The target was a DUF995 domain-containing protein from Comamonadaceae, possibly a single domain of the full protein. Its site combined β-strands bearing aromatic, aliphatic and basic side chains with the neighbouring loops.

Target sequence: MFTRYAISALLCIAAVPAVSEESAPVQSRVFLSKAEIETTLIGKPIISSNLSTGMVSRWQFYSDGRVDFVNQSGPGKASGKWVLNPDGSMCVTMISRTGCRYWFRNEKDGGIANAQTREPNAPTVAEIRFE

Starting binder, a 71-residue minibinder: DDDFGFDWDNVFNPEGLLAAARQTGDEELKREVLRIVIRFQRGEISDEEYQRLLDRAFRRFERRQRRRRRR

Modelled complex:
């Protein structure tokens, strides 16, 4: 009656600590080149969803190297400068601090996202959509 | 890459900004960033003032770091 039930419950409980699954999964990513970033992102407003903080923000990267940022999850807007490097990294400078990200397409759905490195298992920082 | 883990979104992520400032170990930067964030959250300063004051605080920090390296 409940012997099969008890065995199944124990196996389910024992499998709960799936420590190997804590690693970021290897994702099917196609990283964008400098030229692809220029044609895909520059001049177009984007909505960015940061996966770790939950922050939603609007970005616009202008062809003259300016960038505008508007917080969508709260108050505030800011501006800065961007550069694209030959390796495809985009570096944004605001408040005298610089951070860099690499852009990629997720092959599964064609969605555009970014990560801090090109490592296949690097966590996705933000996913974007176009307005 | 980035300076002590700076992320693009941190400008309006107070917890991220304060954590980044703490990582530097620079007590003046920590105090300045905290004061600026609190004034912004209270509505006492505009977006432009907030960005200007943060930029100034980080520029001062960079100057202190350059002096330290030269010594």
């Amino acid at each position: 009656m409940f012997t099969r039930y008890a065995i199944s419950a124990l196996l389910c409980i024992a499998a709960v600590p799936a420590v190997s699954e804590e690693s970021a999964p290897v994702q099917s990513r196609v990283f964008l080149s400098k030229a692809e970033i220029e044609t895909t992102l520059i001049g177009k407003p984007i909505i960015s969803s940061n996966l770790s903080t939950g922050m939603v923000s609007r970005w616009q990267f202008y062809s003259d190297g300016r960038v505008d940022f508007v917080n969508q999850s709260g108050p505030g807007k800011a501006s800065g400068k961007w550069v694209l490097n030959p390796d495809g990294s985009m570096c944004v400078t605001m408040i005298s601090r610089t951070g860099c990200r690499y852009w990629f397409r997720n092959e599964k759905d064609g969605g555009i996202a970014n990560a801090q490195t090109r490592e296949p298992n690097a966590p996705t920082v933000a996913e974007i959509r176009f307005e | 890459d980035d300076d002590f883990g700076f992320d693009w979104d941190n400008v309006f992520n107070p917890e991220g900004l304060l954590a980044a400032a703490r990582q530097t170990g620079d007590e003046e930067l920590k105090r300045e960033v905290l004061r600026i964030v609190i004034r912004f959250q209270r509505g006492e300063i505009s977006d432009e003032e907030y960005q200007r004051l943060l930029d100034r605080a980080f520029r001062r920090f960079e100057r202190r770091q350059r002096r330290r390296r030269r010594r």

The binder approached mainly through its N-terminal loop and helices 1 and 4. Each variant was made from the parent, the best design up to that point. All structures and binding outcomes were computational estimates, and none was measured.

## Variant 1: D7→E

Binder D7, in the N-terminal loop, hydrogen-bonded to target N50 and formed a salt bridge with R101. Predicted binding strength for D7→E was lower than for the parent. Glutamate kept the salt bridge but exchanged N50 for Q116, suggesting that the longer side chain placed its charge less well.

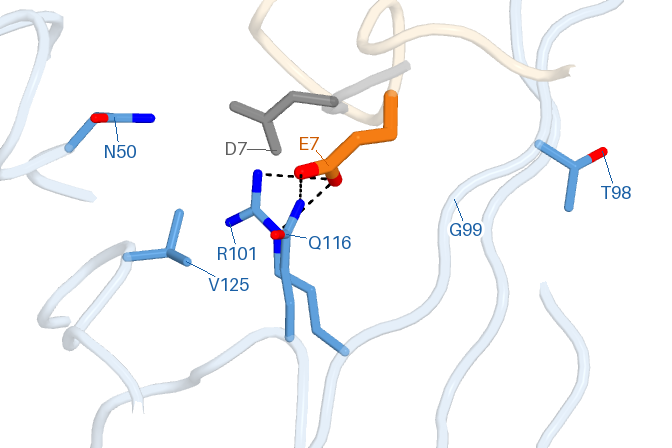
D7→E near target N50, R101 and Q116, with the old side chain gray, the new one orange and target residues blue. In every panel, a dashed line is a polar contact in that particular model; the discussion ignores those that don't recur across predictions.

## Variant 2: W8→Q

Binder W8, in helix 1, lay among target W59, F61, M90, V92, R101 and W103, and contacted and hydrogen-bonded to G99. W8→Q rendered the modelled binder stickier, and this variant became the parent. Glutamine touched M94 and hydrogen-bonded to the backbone of V92 and R97. Its amide, both donor and acceptor, may have suited that backbone better than a bulky indole.

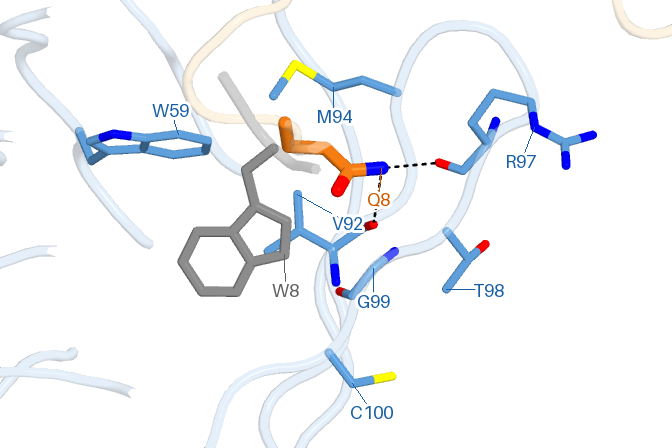
W8→Q beside target V92, M94 and R97.

## Variant 3: F4→Y and L54→R

Binder F4, in the loop, grazed target R97, while L54 in helix 4 rested against I95. Introducing F4→Y and L54→R greatly decreased predicted affinity. No reliable bound arrangement emerged. Placing a charge against nonpolar I95 was a plausible cause, although neither substitution was tested alone.

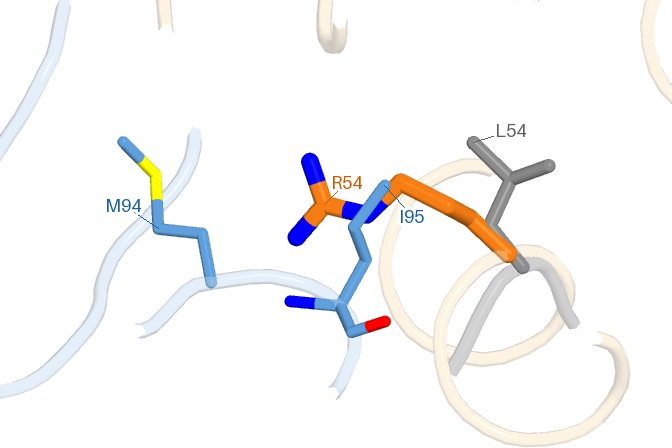
L54→R, overlaid on the parent's pose, near target M94 and I95.

## Variant 4: F12→L

Binder F12, in helix 1, touched target F69, N71, G76, K77 and A78. Computed binding strength for F12→L fell far below the parent's. Leucine no longer reached N71 or G76, and binder Q8 and D47 lost their hydrogen bonds to the V92 and K77 backbone. These wider disturbances may have mattered more than the missing ring.

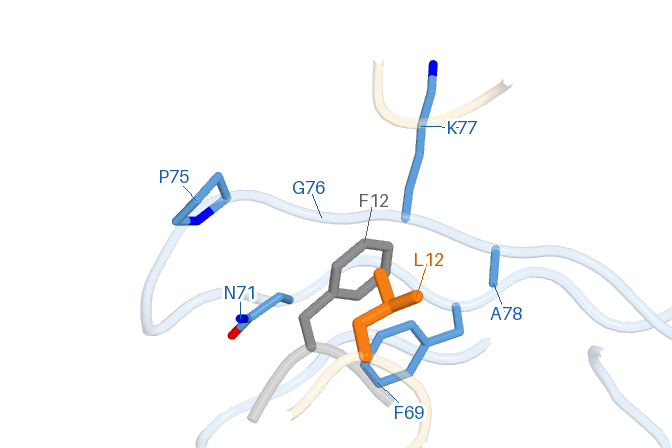
F12→L beside target F69, N71, G76 and A78.

## Variant 5: F58→M

Binder F58, in helix 4, lay against target I95 and R97. F58→M left the binder much less sticky in the prediction. Its placement became uncertain, perhaps because flexible methionine could not replace a flat ring against isoleucine and arginine.

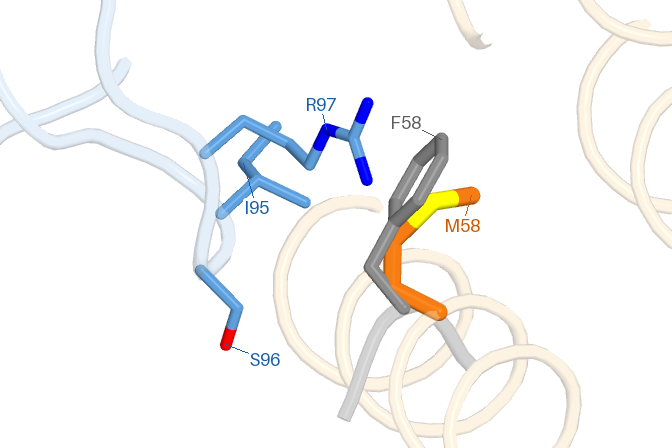
F58→M near target I95, S96 and R97.

## Variant 6: D47→Y

Binder D47, in helix 4, touched target G76 and K77 and hydrogen-bonded to the K77 backbone. Introducing D47→Y sharply reduced expected affinity. The complex could not be modelled convincingly; a large, neutral ring probably fitted poorly where a short carboxylate had met the backbone.

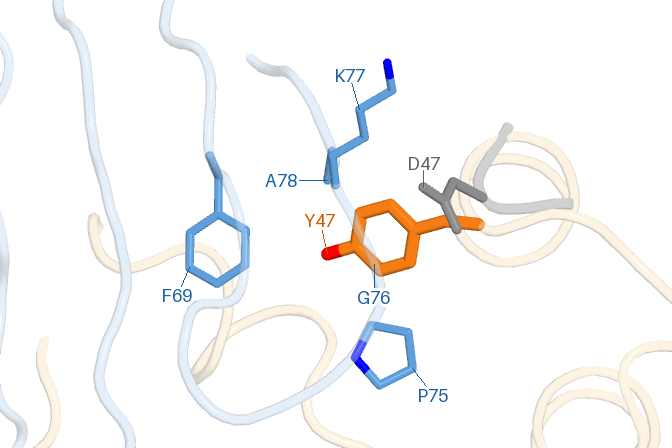
D47→Y, overlaid on the parent's pose, near target G76 and K77.

## Variant 7: F6→D and F58→Y

Binder F6, in the loop, and F58 both contacted target I95 and R97. With F6→D and F58→Y, predicted binding was far weaker than the parent's. Aspartate only skimmed target R97 through C100, while tyrosine touched and hydrogen-bonded to R97. Neither retained I95, a likely cost that could not be assigned to one substitution.

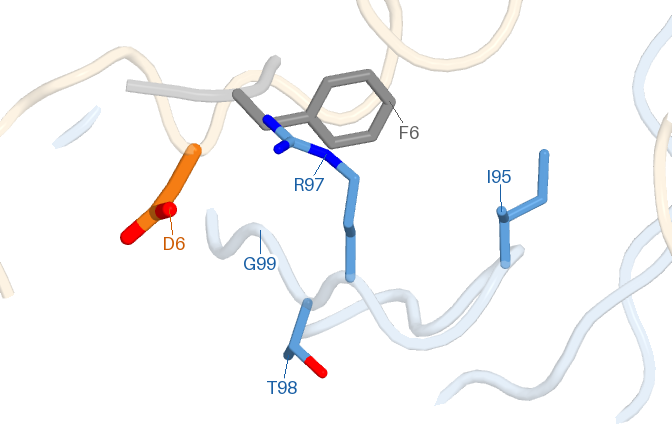
F6→D near target I95, R97 and T98.

## Variant 8: D7→T and D55→S

Binder D7 engaged target N50 and R101; D55, in helix 4, touched I95 and hydrogen-bonded to the side chain and backbone of S96. Together, D7→T and D55→S made the modelled binder much less sticky. No dependable pose remained. Both substitutions traded a carboxylate for a hydroxyl, and either could have been responsible.

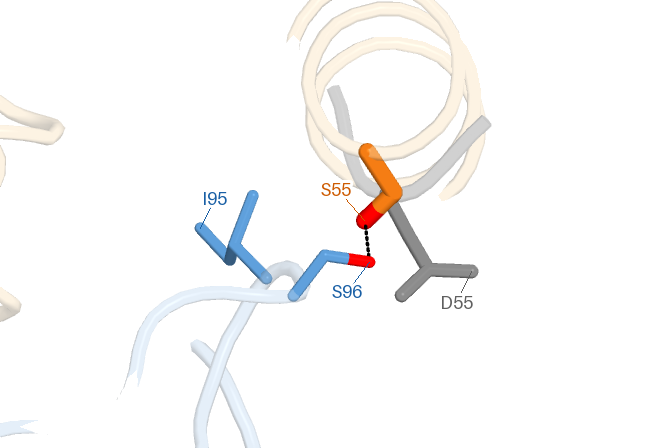
D55→S beside target I95 and S96.

## Variant 9: Q8→W and Q51→E

Binder Q8 touched target M94 and bonded to the V92 and R97 backbone; Q51, in helix 4, touched A78 and bonded to the S79 backbone. Introducing Q8→W and Q51→E decreased computed affinity. Glutamate preserved the contacts of Q51, while tryptophan regained most of its original partners in place of glutamine's hydrogen bonds. Variant 2 pointed to that reversal as the likelier cause.

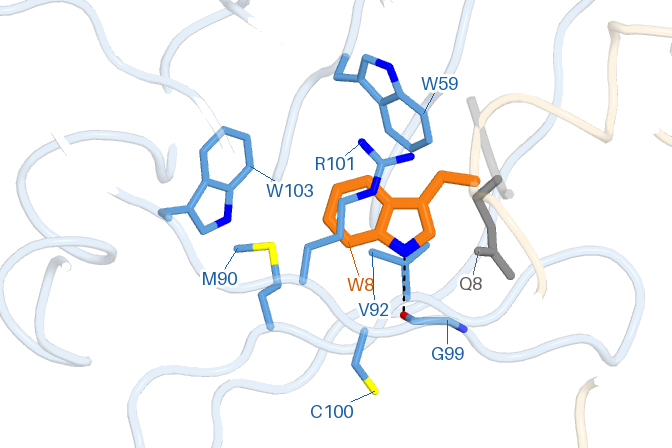
Q8→W among target W59, V92, R101 and W103.

## Variant 10: A20→Y

Binder A20, in helix 2, had no persistent target contact. Predicted binding strength for A20→Y exceeded the parent's, and the substitution was carried forward. Tyrosine lay against target R97 and hydrogen-bonded to it, and binder E62 also gained contact with R97. The long aromatic side chain apparently spanned a gap that alanine could not.

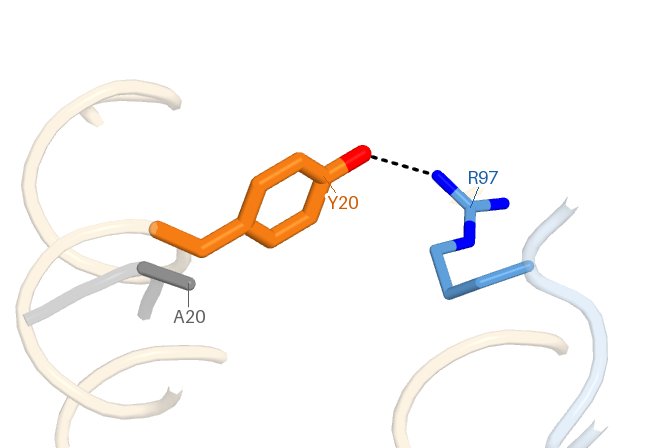
A20→Y beside target R97.

## Variant 11: F12→V

Binder F12 still covered target F69, N71 and G76 through A78. F12→V left the modelled binder about as sticky as before, and the parent was retained. Valine kept F69, G76 and K77, with no loss of the backbone hydrogen bonds disrupted in the leucine variant. A ring thus seemed dispensable here, though the parents differed and the contacts did not fully explain the contrast.

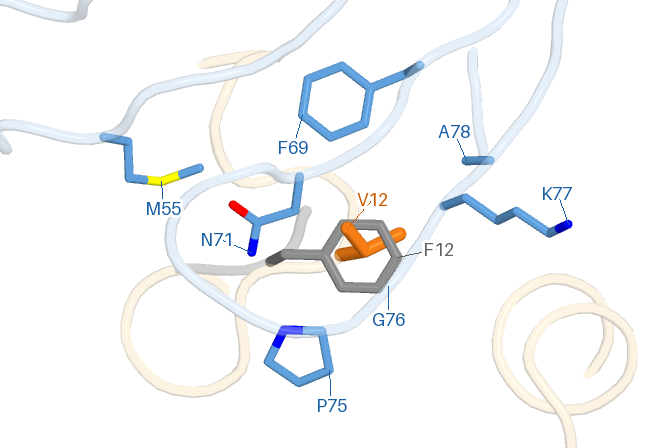
F12→V near target F69, G76 and K77.

## Variant 12: D7→Q

In this parent, binder D7 formed a salt bridge with target R101. Introducing D7→Q greatly lowered predicted affinity. Neutral glutamine only brushed R101, and binder F6 lost I95. Since the similarly sized glutamate had been less costly in an earlier parent, negative charge appeared important here.

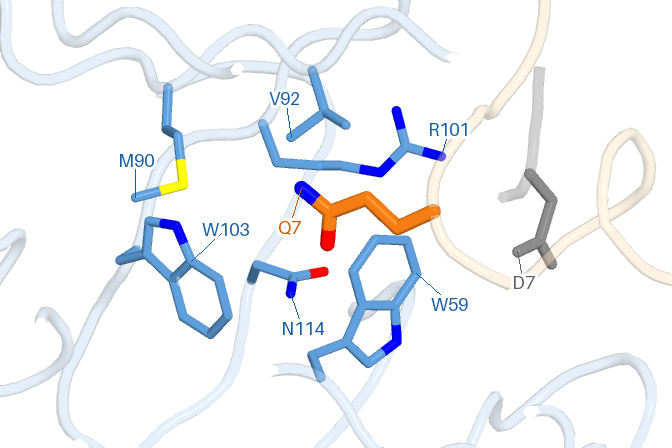
D7→Q, with the parent overlaid on the new pose, near target W59, R101 and W103.

## Variant 13: F40→Y and E62→D

Binder F40, in helix 3, touched target P75; E62, in helix 4, lay against R97 and formed a salt bridge with it. Computed binding strength with F40→Y and E62→D was higher, making this the new parent. Tyrosine only grazed P75 and G76, aspartate kept the salt bridge, and binder Y20 lost its hydrogen bond to R97. The contacts neither explained the gain nor singled out either substitution.

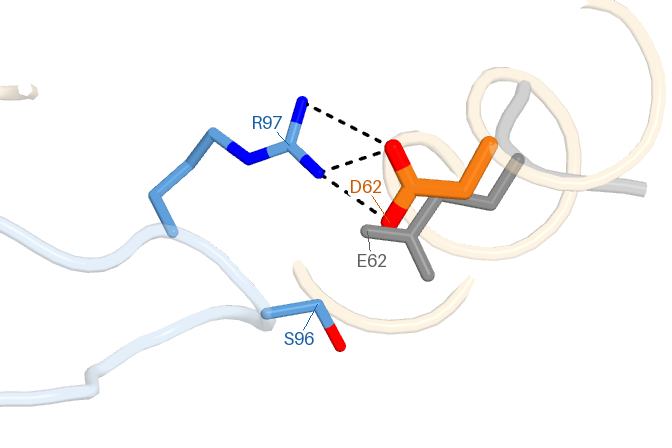
E62→D near target S96 and R97.

## Variant 14: D47→K

Binder D47 still met target G76 and K77, bonding to the latter's backbone. D47→K rendered the binder far less sticky in the prediction. As with tyrosine, no credible pose was found. Lysine could not accept a backbone hydrogen bond, and its charge may also have repelled K77.

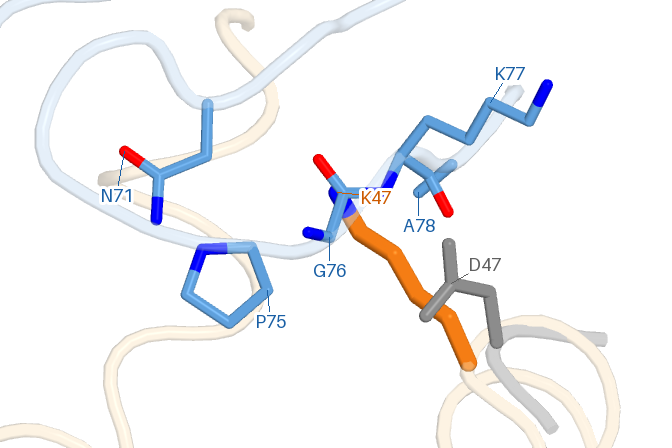
D47→K, overlaid on the parent's pose, near target G76, K77 and A78.

## Variant 15: F4→W and Q51→L

Binder F4 now brushed target Q116, while Q51 touched A78 and bonded to the S79 backbone. Introducing F4→W and Q51→L left expected affinity essentially unchanged, and neither was kept. Tryptophan made no lasting contact. Leucine touched A78 and I95, possibly offsetting the lost hydrogen bond with nonpolar contact.

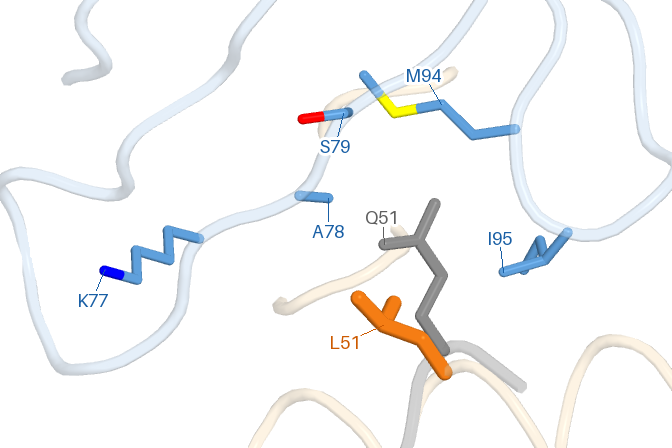
Q51→L beside target A78, S79 and I95.

## Variant 16: N10→H and F58→V

Binder N10, in helix 1, skimmed target T53, and F58 lay against I95 and R97. Predicted binding with N10→H and F58→V was weaker than the parent's. Histidine found no stable partner, while valine touched S96 and R97 but missed I95. That loss echoed variant 7, although a contribution from histidine could not be excluded.

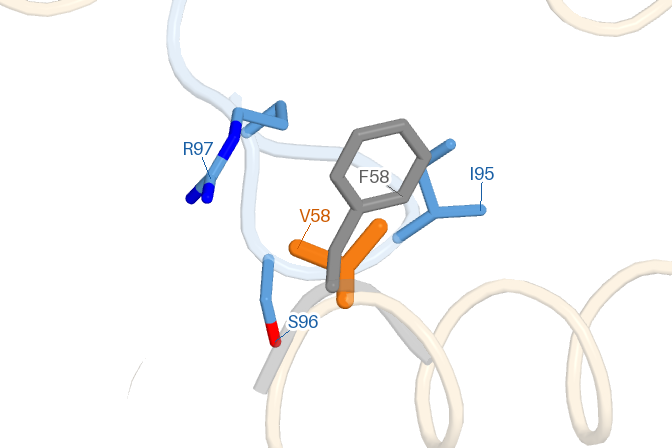
F58→V near target I95, S96 and R97.

## Variant 17: N13→Q

Binder N13, in the loop after helix 1, touched target M55. N13→Q made the modelled binder neither appreciably more nor less sticky, so the parent stayed. Glutamine kept M55 and reached T53, an addition that apparently counted for little.

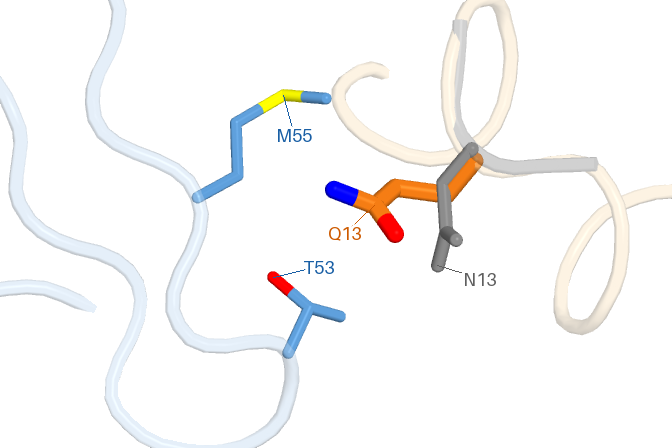
N13→Q beside target T53 and M55.

## Variant 18: D1→W

Binder D1, at the N-terminus, had no consistent target contact. Introducing D1→W left computed affinity about the same, and it was not adopted. Tryptophan likewise found no partner, probably because it lay outside the interface.

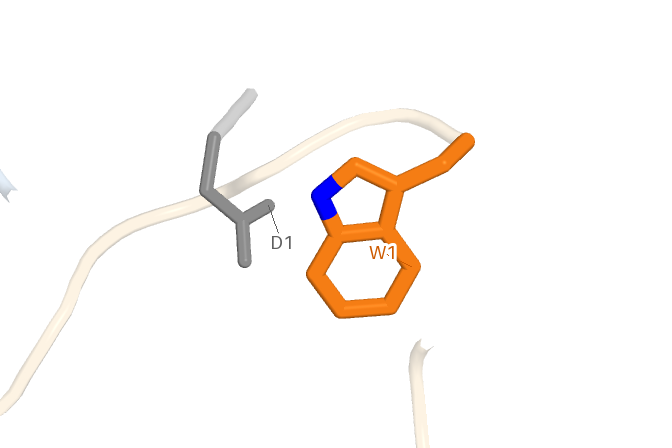
D1→W, with the parent overlaid on the new pose and no target residue close enough to draw.

## The final design and the site's preferences

Variant 13 was the best overall, carrying W8→Q, A20→Y, F40→Y and E62→D. Its interface was confidently modelled, and its predicted binding was far stronger than the starting binder's.

Final binder: DDDFGFDQDNVFNPEGLLAYARQTGDEELKREVLRIVIRYQRGEISDEEYQRLLDRAFRRFDRRQRRRRRR

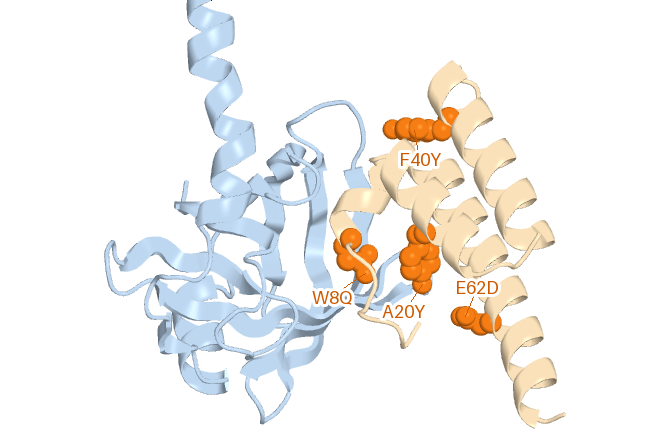
The final complex, with the target pale blue, the binder pale orange and the side chains that differ from the start as orange spheres.

The predictions favored short acidic side chains at binder position 7, facing target N50 and R101, and at 47, against the K77 backbone. At 8 they preferred glutamine, bonded to the backbone, over tryptophan. Around target R97 they favored tyrosine at 20 and phenylalanine at 58, which also covered I95. Binder F6 and L54 against I95, and D55 against S96, appeared worth preserving, while Y40 and D62 were favored as a pair; none of these was tested alone.

Position 12, over target F69, accepted phenylalanine or valine, and the substitutions tried at 1 and 13 made little predicted difference. The predictions argued against leucine at 12, a neutral residue at 7, a bulky or positive one at 47, and substitutions that gave up nonpolar contact with target I95.